A nanobody against an archaeal helix-turn-helix protein

This site asks a binder to do two kinds of chemistry side by side: cover an exposed hydrophobic patch, and offer partners to the charged groups around it, which are costly to take out of water. The target is an archaeal helix-turn-helix type 11 domain-containing protein, and the binder is a 113-residue nanobody. All structures and outcomes here come from computation, and none has been measured.

Target sequence: MENEVETLKNSIEELKSLLKAISLSKMGPFHQLNERIKKGFRSSEKATTAIIELRKGKDTKEIADKLDVGPRAVRDKLNRMNEIAGDFFDSPLTRGIPRKGHVLTEIGKFYAEYLLKNHPNEEKKQKLLSS

Starting nanobody: DVQLVESGGGLVQPGGSLRLSCAASESIFSGGRMAWYRQGPGEQRELVAVITFIGLTRYADSVKGRFTISRDNAKNMVYLLMSNLRPEDTAVYYCNRFKGDPWGQGTQVTVSS

A model of the two together, with the target as the first chain:
């Protein structure tokens, strides 16, 4: 009951931050975020794939297997993306939940939809949509 | 190399206003969340306000409605407009990148009659 109220408060604040970011960003905040992520990683495709897999409900171990990396590497990618997202939204894309692992925030859910909608390579888009 | 320079502090009466300024090097300022912190006598440094690259703001409860953070990305400047000042706002004020290191010298704000 208290946890449900706290979760709702977090979601409301995240959505408020998103609406403000949309109103403040001339080119759209997810476009700007995505460009910064591309600059912040040697290969951003593994990082953005992790976001897509979280949208599908995959846990950190399943994501690590798909990306052919260790689970620590997945967590490090998510944490770095969250720092970058904080620079735009003052909110992360994912949250660590005790005993549950990482889940998408409301901002993370909208970013995942952005990634799916704006993927220019049809072969990669189909790969991201499928397991 | 000078990375952070805070200014605009001073002695002010309760209820008064001050505007603090922060000049940051491009490497500290560019792309990041900027913040104001303060440290009172014998106290730990505490977060006062945060501003994101695109202008979203967040404030400590103790200063909400009285303080306003702003930034000028073209000039690498961050500002803190402090209104309705109280004696408990007396502190050295520092700016930095959110969770950043190292620190500047700060600027002293003293609220006293």
């Amino acid at each position: 009951m208290e946890n449900e109220v706290e979760t709702l408060k977090n979601s409301i604040e995240e959505l408020k931050s998103l609406l403000k970011a949309i109103s403040l960003s001339k080119m759209g905040p997810f476009h700007q975020l995505n460009e910064r992520i591309k600059k912040g990683f040697r290969s951003s495709e593994k990082a953005t794939t992790a976001i897509i897999e979280l949208r599908k409900g995959k846990d950190t171990k399943e994501i690590a297997d798909k990306l052919d990396v260790g689970p620590r590497a997945v967590r490090d990618k998510l944490n770095r993306m969250n720092e970058i997202a904080g620079d735009f939204f003052d909110s992360p894309l994912t949250r660590g939940i005790p005993r549950k692992g990482h889940v998408l925030t409301e901002i993370g859910k909208f970013y995942a939809e952005y990634l799916l909608k704006n993927h220019p390579n049809e072969e990669k888009k189909q790969k991201l949509l499928s397991s | 190399d000078v990375q952070l320079v805070e200014s605009g502090g001073g002695l002010v009466q309760p209820g008064g206003s001050l505007r603090l300024s922060c000049a940051a090097s491009e490497s500290i300022f560019s792309g990041g969340r900027m913040a104001w912190y303060r440290q009172g006598p014998g106290e730990q440094r505490e977060l006062v306000a945060v501003i994101t690259f695109i202008g979203l703001t967040r404030y400590a409860d103790s200063v909400k409605g009285r303080f306003t953070i702003s930034r000028d990305n073209a000039k690498n400047m961050v500002y803190l407009l402090m209104s309705n000042l109280r004696p408990e706002d007396t502190a050295v004020y520092y700016c930095n990148r959110f969770k950043g290191d190292p620190w500047g010298q700060g600027t002293q704000v003293t609220v006293s009659s």

Numbering runs sequentially along each chain, without an antibody scheme. The target's Ala21, Leu24, Phe88 and Phe89 supply the nonpolar surface, while its Lys20, Arg36, Asp87 and Asp90 supply charge. Mutations are always in the nanobody, and the residues they contact belong to the target. Each design is compared with its parent, the best design up to that point.

The first design changes Leu56 to Gln in CDR2, where the leucine rests against the target's Ser17, Lys20 and Phe89. Predicted affinity is much lower, and no reliable complex emerges. An amide is probably a poor substitute for hydrocarbon beside an aromatic ring and the aliphatic stem of a lysine.

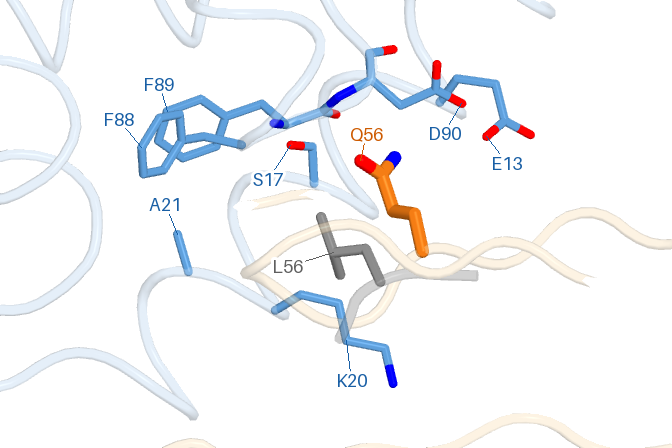
Leu56 to Gln near the target's Ser17, Lys20 and Phe89, with the old side chain gray, the new one orange and target residues blue. Each close-up shows one of several predicted models, with close polar atoms joined by dashes; the text counts only contacts that most of the models share.

Next come two CDR2 mutations, Phe53 to Asn and Ile54 to Leu. Phe53 lies against the target's Phe88 and shares a main-chain hydrogen bond with Asp87, while Ile54 contacts Ala21 and Phe88. The pair raises predicted affinity and becomes the parent. Asn53 keeps the main-chain bond, which needs no aromatic ring, and Leu54 adds Ser25 to the isoleucine's contacts. Leucine branches farther from the backbone and may fit this patch better, though neither mutation is tested alone.

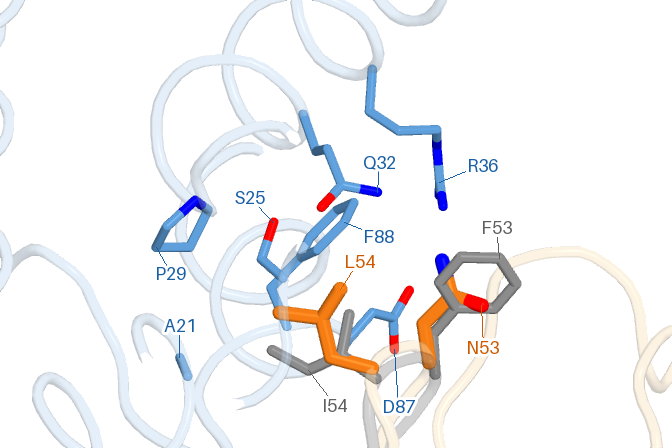
Phe53 to Asn and Ile54 to Leu, with the target's Ala21, Ser25, Asp87 and Phe88.

In CDR1, Arg33 goes to Gln. The arginine forms a salt bridge with the target's Asp90, hydrogen bonds to the Gly86 backbone, bonds through its own backbone to Asp87, and lies against all three. Predicted affinity falls sharply, with no dependable binding mode. Glutamine is shorter and neutral, so it presumably cannot sustain this network.

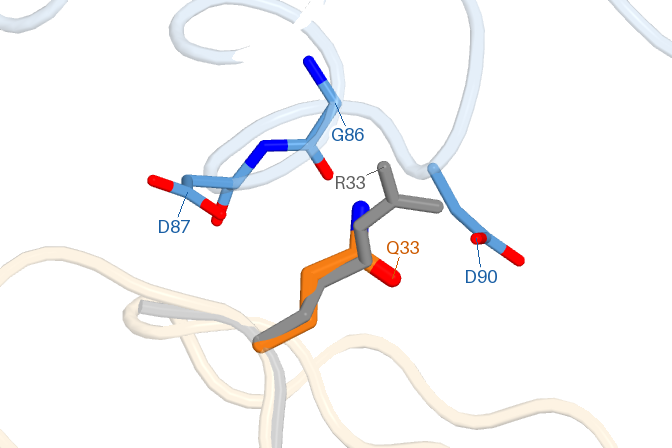
Arg33 to Gln, laid onto the parent's pose, beside the target's Gly86, Asp87 and Asp90.

Gly31 to Asp is then combined with Leu56 to Gln. Gly31, in CDR1, offers a backbone hydrogen bond to the target's Arg36, and Leu56 in this parent contacts Ser17 and Lys20. Predicted affinity is lower. Asp31 gains a salt bridge to Arg36 and Gln56 a hydrogen bond to Ser17, but the nanobody's Thr52 loses its contact with Asp87 and its bond to the Phe88 backbone. The new polar pairs at the edges apparently do not repay that central loss.

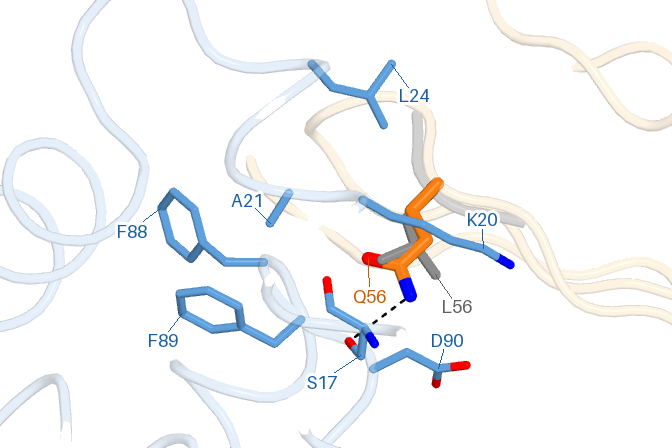
Leu56 to Gln, with the target's Ser17, Lys20 and Phe89.

Another design pairs Val50 to Pro with Leu54 to Thr. Val50 only grazes the target's Asp90, whereas Leu54 covers Ala21, Ser25 and Phe88. The result is much lower predicted affinity and no credible complex. Proline could distort the strand leading into CDR2, and threonine offers less nonpolar surface; either might be responsible.

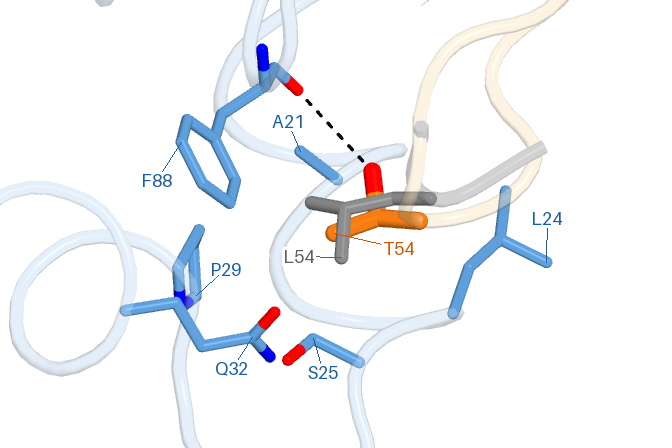
Leu54 to Thr, with the target's Ala21, Ser25 and Phe88.

Leu54 to Gly and Leu56 to Asn alter both CDR2 leucines, which together span the target helix from Ser17 to Ser25. Predicted affinity drops steeply, and the nanobody has no convincing placement. The loop has given up much of its hydrophobic surface, which is the likely cause.

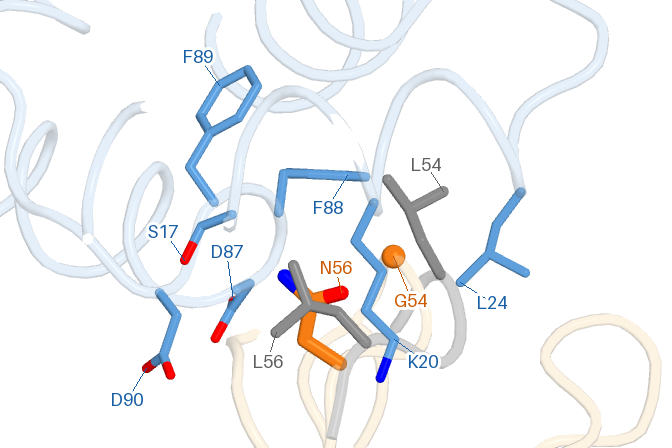
Leu54 to Gly and Leu56 to Asn, with the target's Ser17, Lys20, Leu24 and Phe88.

Gly32 to Ala adds a methyl group to a CDR1 residue that just brushes the target's Asp87. Predicted affinity is higher, and Ala32 is carried forward with Asn53 and Leu54. The contacts do not explain the gain, since alanine is equally peripheral. It may restrain the backbone next to the nanobody's Arg33.

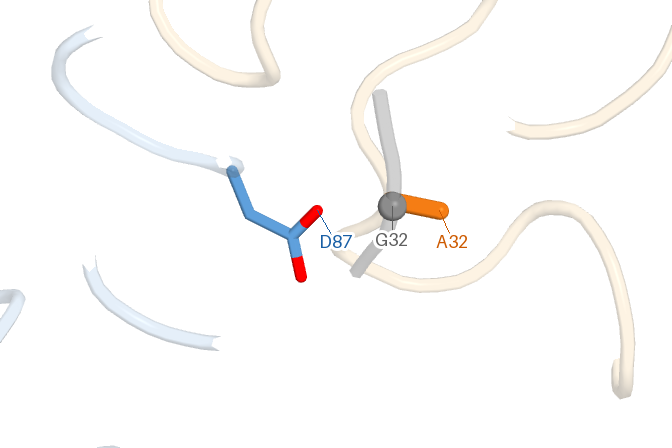
Gly32 to Ala beside the target's Asp87.

On this parent, Gly31 to Glu is tried with Leu54 to Gly, changing the backbone partner of the target's Arg36 and the side chain over Ala21, Ser25 and Phe88. Predicted affinity is far lower. Glu31 keeps the backbone bond and adds a salt bridge to Arg36, but Gly54 merely skims Leu24, and the nanobody's Thr52 again loses its bond to the Phe88 backbone. An exposed ion pair probably cannot make up for uncovering the hydrophobic patch.

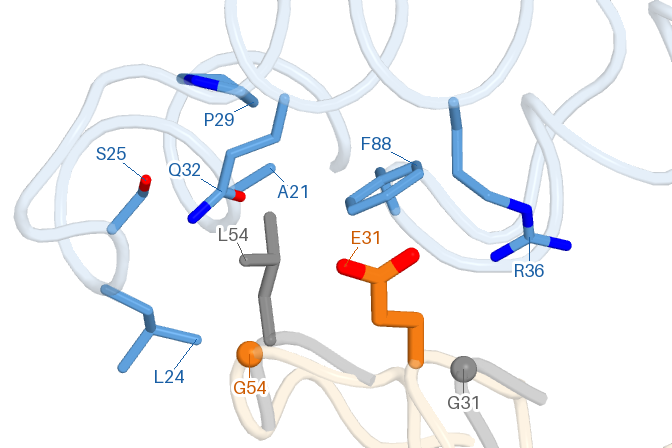
Gly31 to Glu and Leu54 to Gly, with the target's Ala21, Leu24, Arg36 and Phe88.

Leu56 to Pro and Arg58 to Lys follow in CDR2. The leucine contacts the target's Ser17 and Lys20, and the arginine forms a salt bridge with Asp90. This design loses heavily in predicted affinity and yields no trustworthy pose. Proline may bend the loop, and lysine keeps the charge without arginine's forked geometry, but their effects cannot be separated.

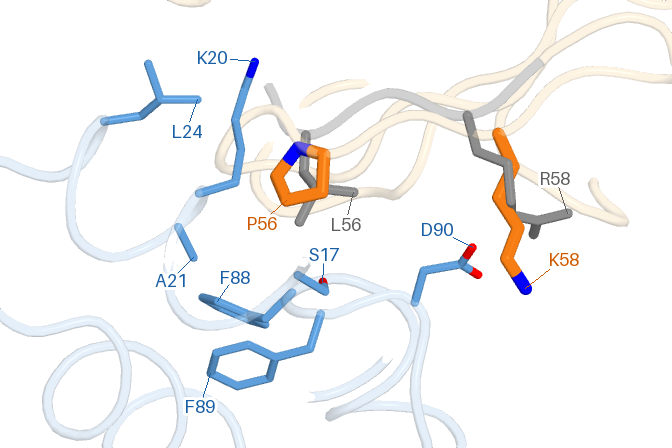
Leu56 to Pro and Arg58 to Lys, with the target's Ser17, Lys20 and Asp90.

Gly31 to Ser accompanies Leu54 to Ile, at the backbone bond to the target's Arg36 and the contact with Ala21, Ser25 and Phe88. Predicted affinity comes out much lower. Ser31 still hydrogen bonds to Arg36, while Ile54 retains Ala21 and Phe88 but misses Ser25. That fits a preference for leucine's shape, although so small a contact change hardly explains so large a drop, and the serine may contribute.

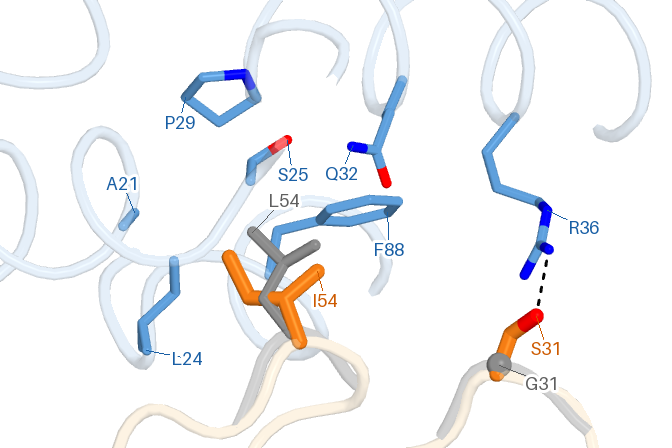
Gly31 to Ser and Leu54 to Ile, with the target's Ala21, Ser25, Arg36 and Phe88.

Gly31 to Leu and Arg33 to Lys change the CDR1 residues that engage the target's Arg36 and its Gly86, Asp87 and Asp90. A large fall in predicted affinity follows, with no well-defined complex. Positive charge alone may be insufficient at position 33, since lysine cannot spread hydrogen bonds as arginine does, though the bulk of Leu31 could also interfere.

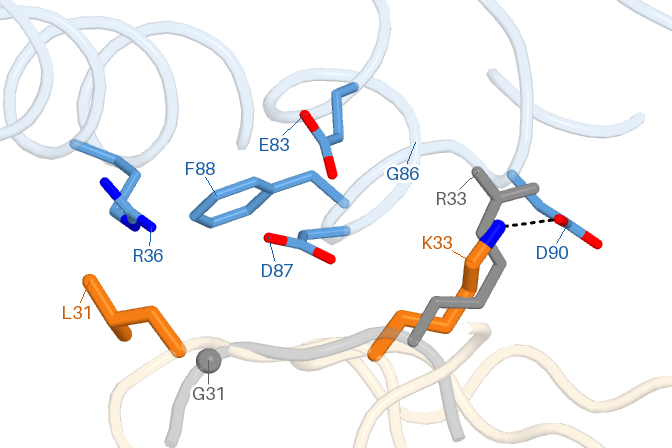
Gly31 to Leu and Arg33 to Lys, with the target's Arg36, Gly86, Asp87 and Asp90.

Asn53 to Glu is paired with Gly55 to Leu. In this parent Asn53 bonds main chain to main chain with the target's Asp87 and lies against Phe88, while Gly55 scarcely reaches Leu24. Predicted affinity is again much lower. Glu53 keeps the main-chain bond and gains a salt bridge to Arg36 but leaves Phe88, and Leu55 remains marginal. The nanobody's Leu56 and Arg58 pick up packing on Ala21 and Asp90 respectively, yet its Leu54 loses Ala21 and Ser25. The turn seems to shift, perhaps because it needs glycine's backbone freedom.

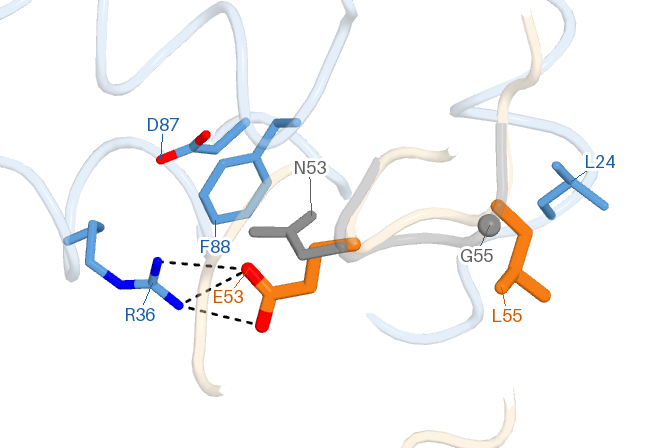
Asn53 to Glu and Gly55 to Leu, with the target's Leu24, Arg36, Asp87 and Phe88.

Gly31 to Arg with Arg33 to Gly moves the arginine along CDR1, from the position facing the target's Asp87 and Asp90 to the one bonded to Arg36. Predicted affinity is far below the parent's, and the pose is uncertain. The swap probably strips the acidic patch of a partner while bringing like charges together.

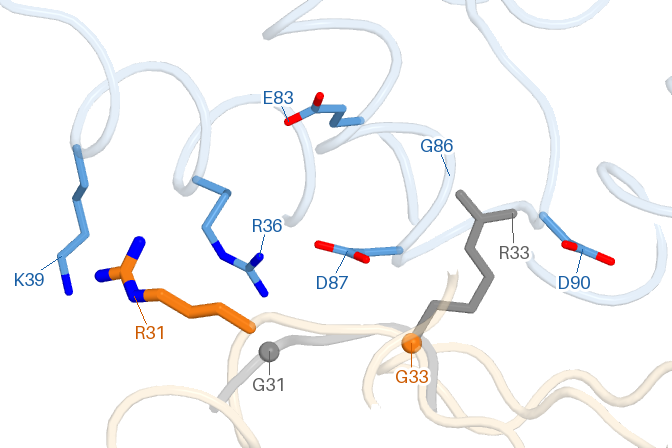
Gly31 to Arg and Arg33 to Gly, laid onto the parent's pose, with the target's Arg36, Asp87 and Asp90.

Arg33 to Ser, by itself, puts a small hydroxyl side chain where arginine engages the target's Gly86, Asp87 and Asp90. Here too predicted affinity is much lower, without a reliable complex. Serine, like glutamine, lacks the length and charge that this position appears to need.

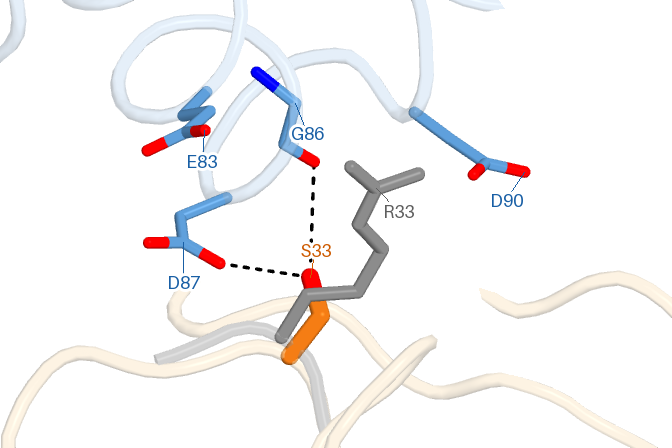
Arg33 to Ser, with the target's Gly86, Asp87 and Asp90.

Leu56 to Met keeps a hydrophobic residue against the target's Ser17 and Lys20. The design has lower predicted affinity. Met56 holds both contacts and reaches Phe89, but the nanobody's Thr52 loses its Asp87 contact and its bond to the Phe88 backbone, as it did in the design with Asp31 and Gln56. A longer side chain may nudge CDR2 out of register.

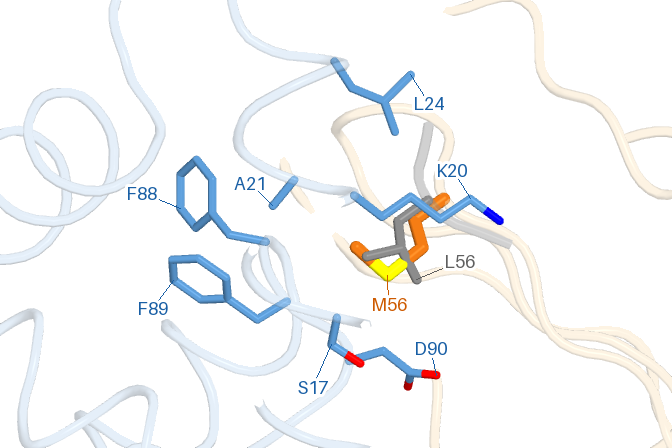
Leu56 to Met, with the target's Ser17, Lys20 and Phe89.

Arg58 to His changes the CDR2 side chain that pairs with the target's Asp90. Predicted affinity declines steeply. His58 hardly reaches the aspartate, and a new contact between the nanobody's Leu56 and the target's Ala21 does not compensate. Histidine is shorter and mostly neutral, so the lost salt bridge is the likely reason.

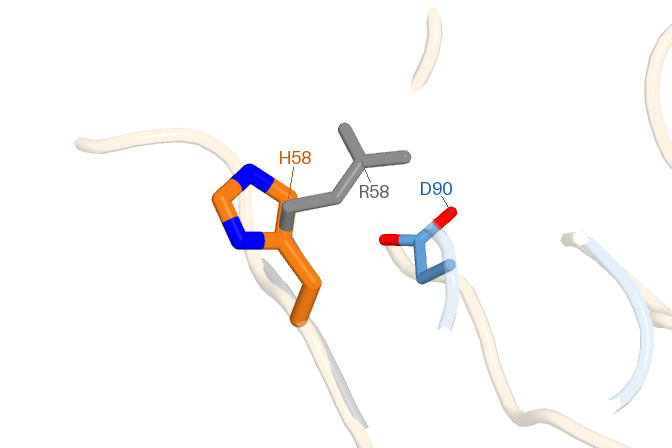
Arg58 to His beside the target's Asp90.

The best design overall carries Gly32 to Ala, Phe53 to Asn and Ile54 to Leu. Its interface is modelled with confidence, and its predicted affinity is much higher than the starting nanobody's.

Final nanobody: DVQLVESGGGLVQPGGSLRLSCAASESIFSGARMAWYRQGPGEQRELVAVITNLGLTRYADSVKGRFTISRDNAKNMVYLLMSNLRPEDTAVYYCNRFKGDPWGQGTQVTVSS

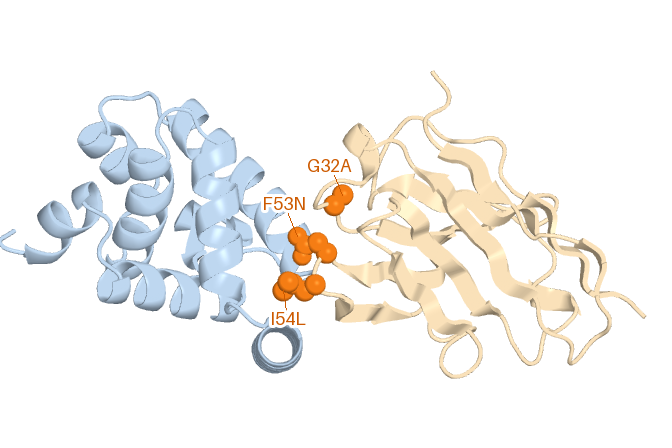
The final complex, with the target pale blue, the nanobody pale orange and side chains that differ from the start as orange spheres.

For this target, the predictions favor long, positive side chains at the acidic patch, with the nanobody's Arg33 and Arg58 both pairing with the target's Asp90. Over the neighboring helix they favor leucines: Leu54 on Ala21, Ser25 and Phe88, and Leu56 on Ser17 and Lys20. Between these regions, the nanobody's Thr52 and Asn53 should keep their hydrogen bonds to the backbone of the target's Phe88 and Asp87. Alanine is preferred to glycine at binder position 32, and glycines at 31 and 55 remain the cautious choice, although they were only changed alongside other residues. The predictions argue against replacing either arginine, making either leucine smaller or more polar, and accepting a salt bridge to the target's Arg36, or any other added contact, at the cost of how CDR2 sits.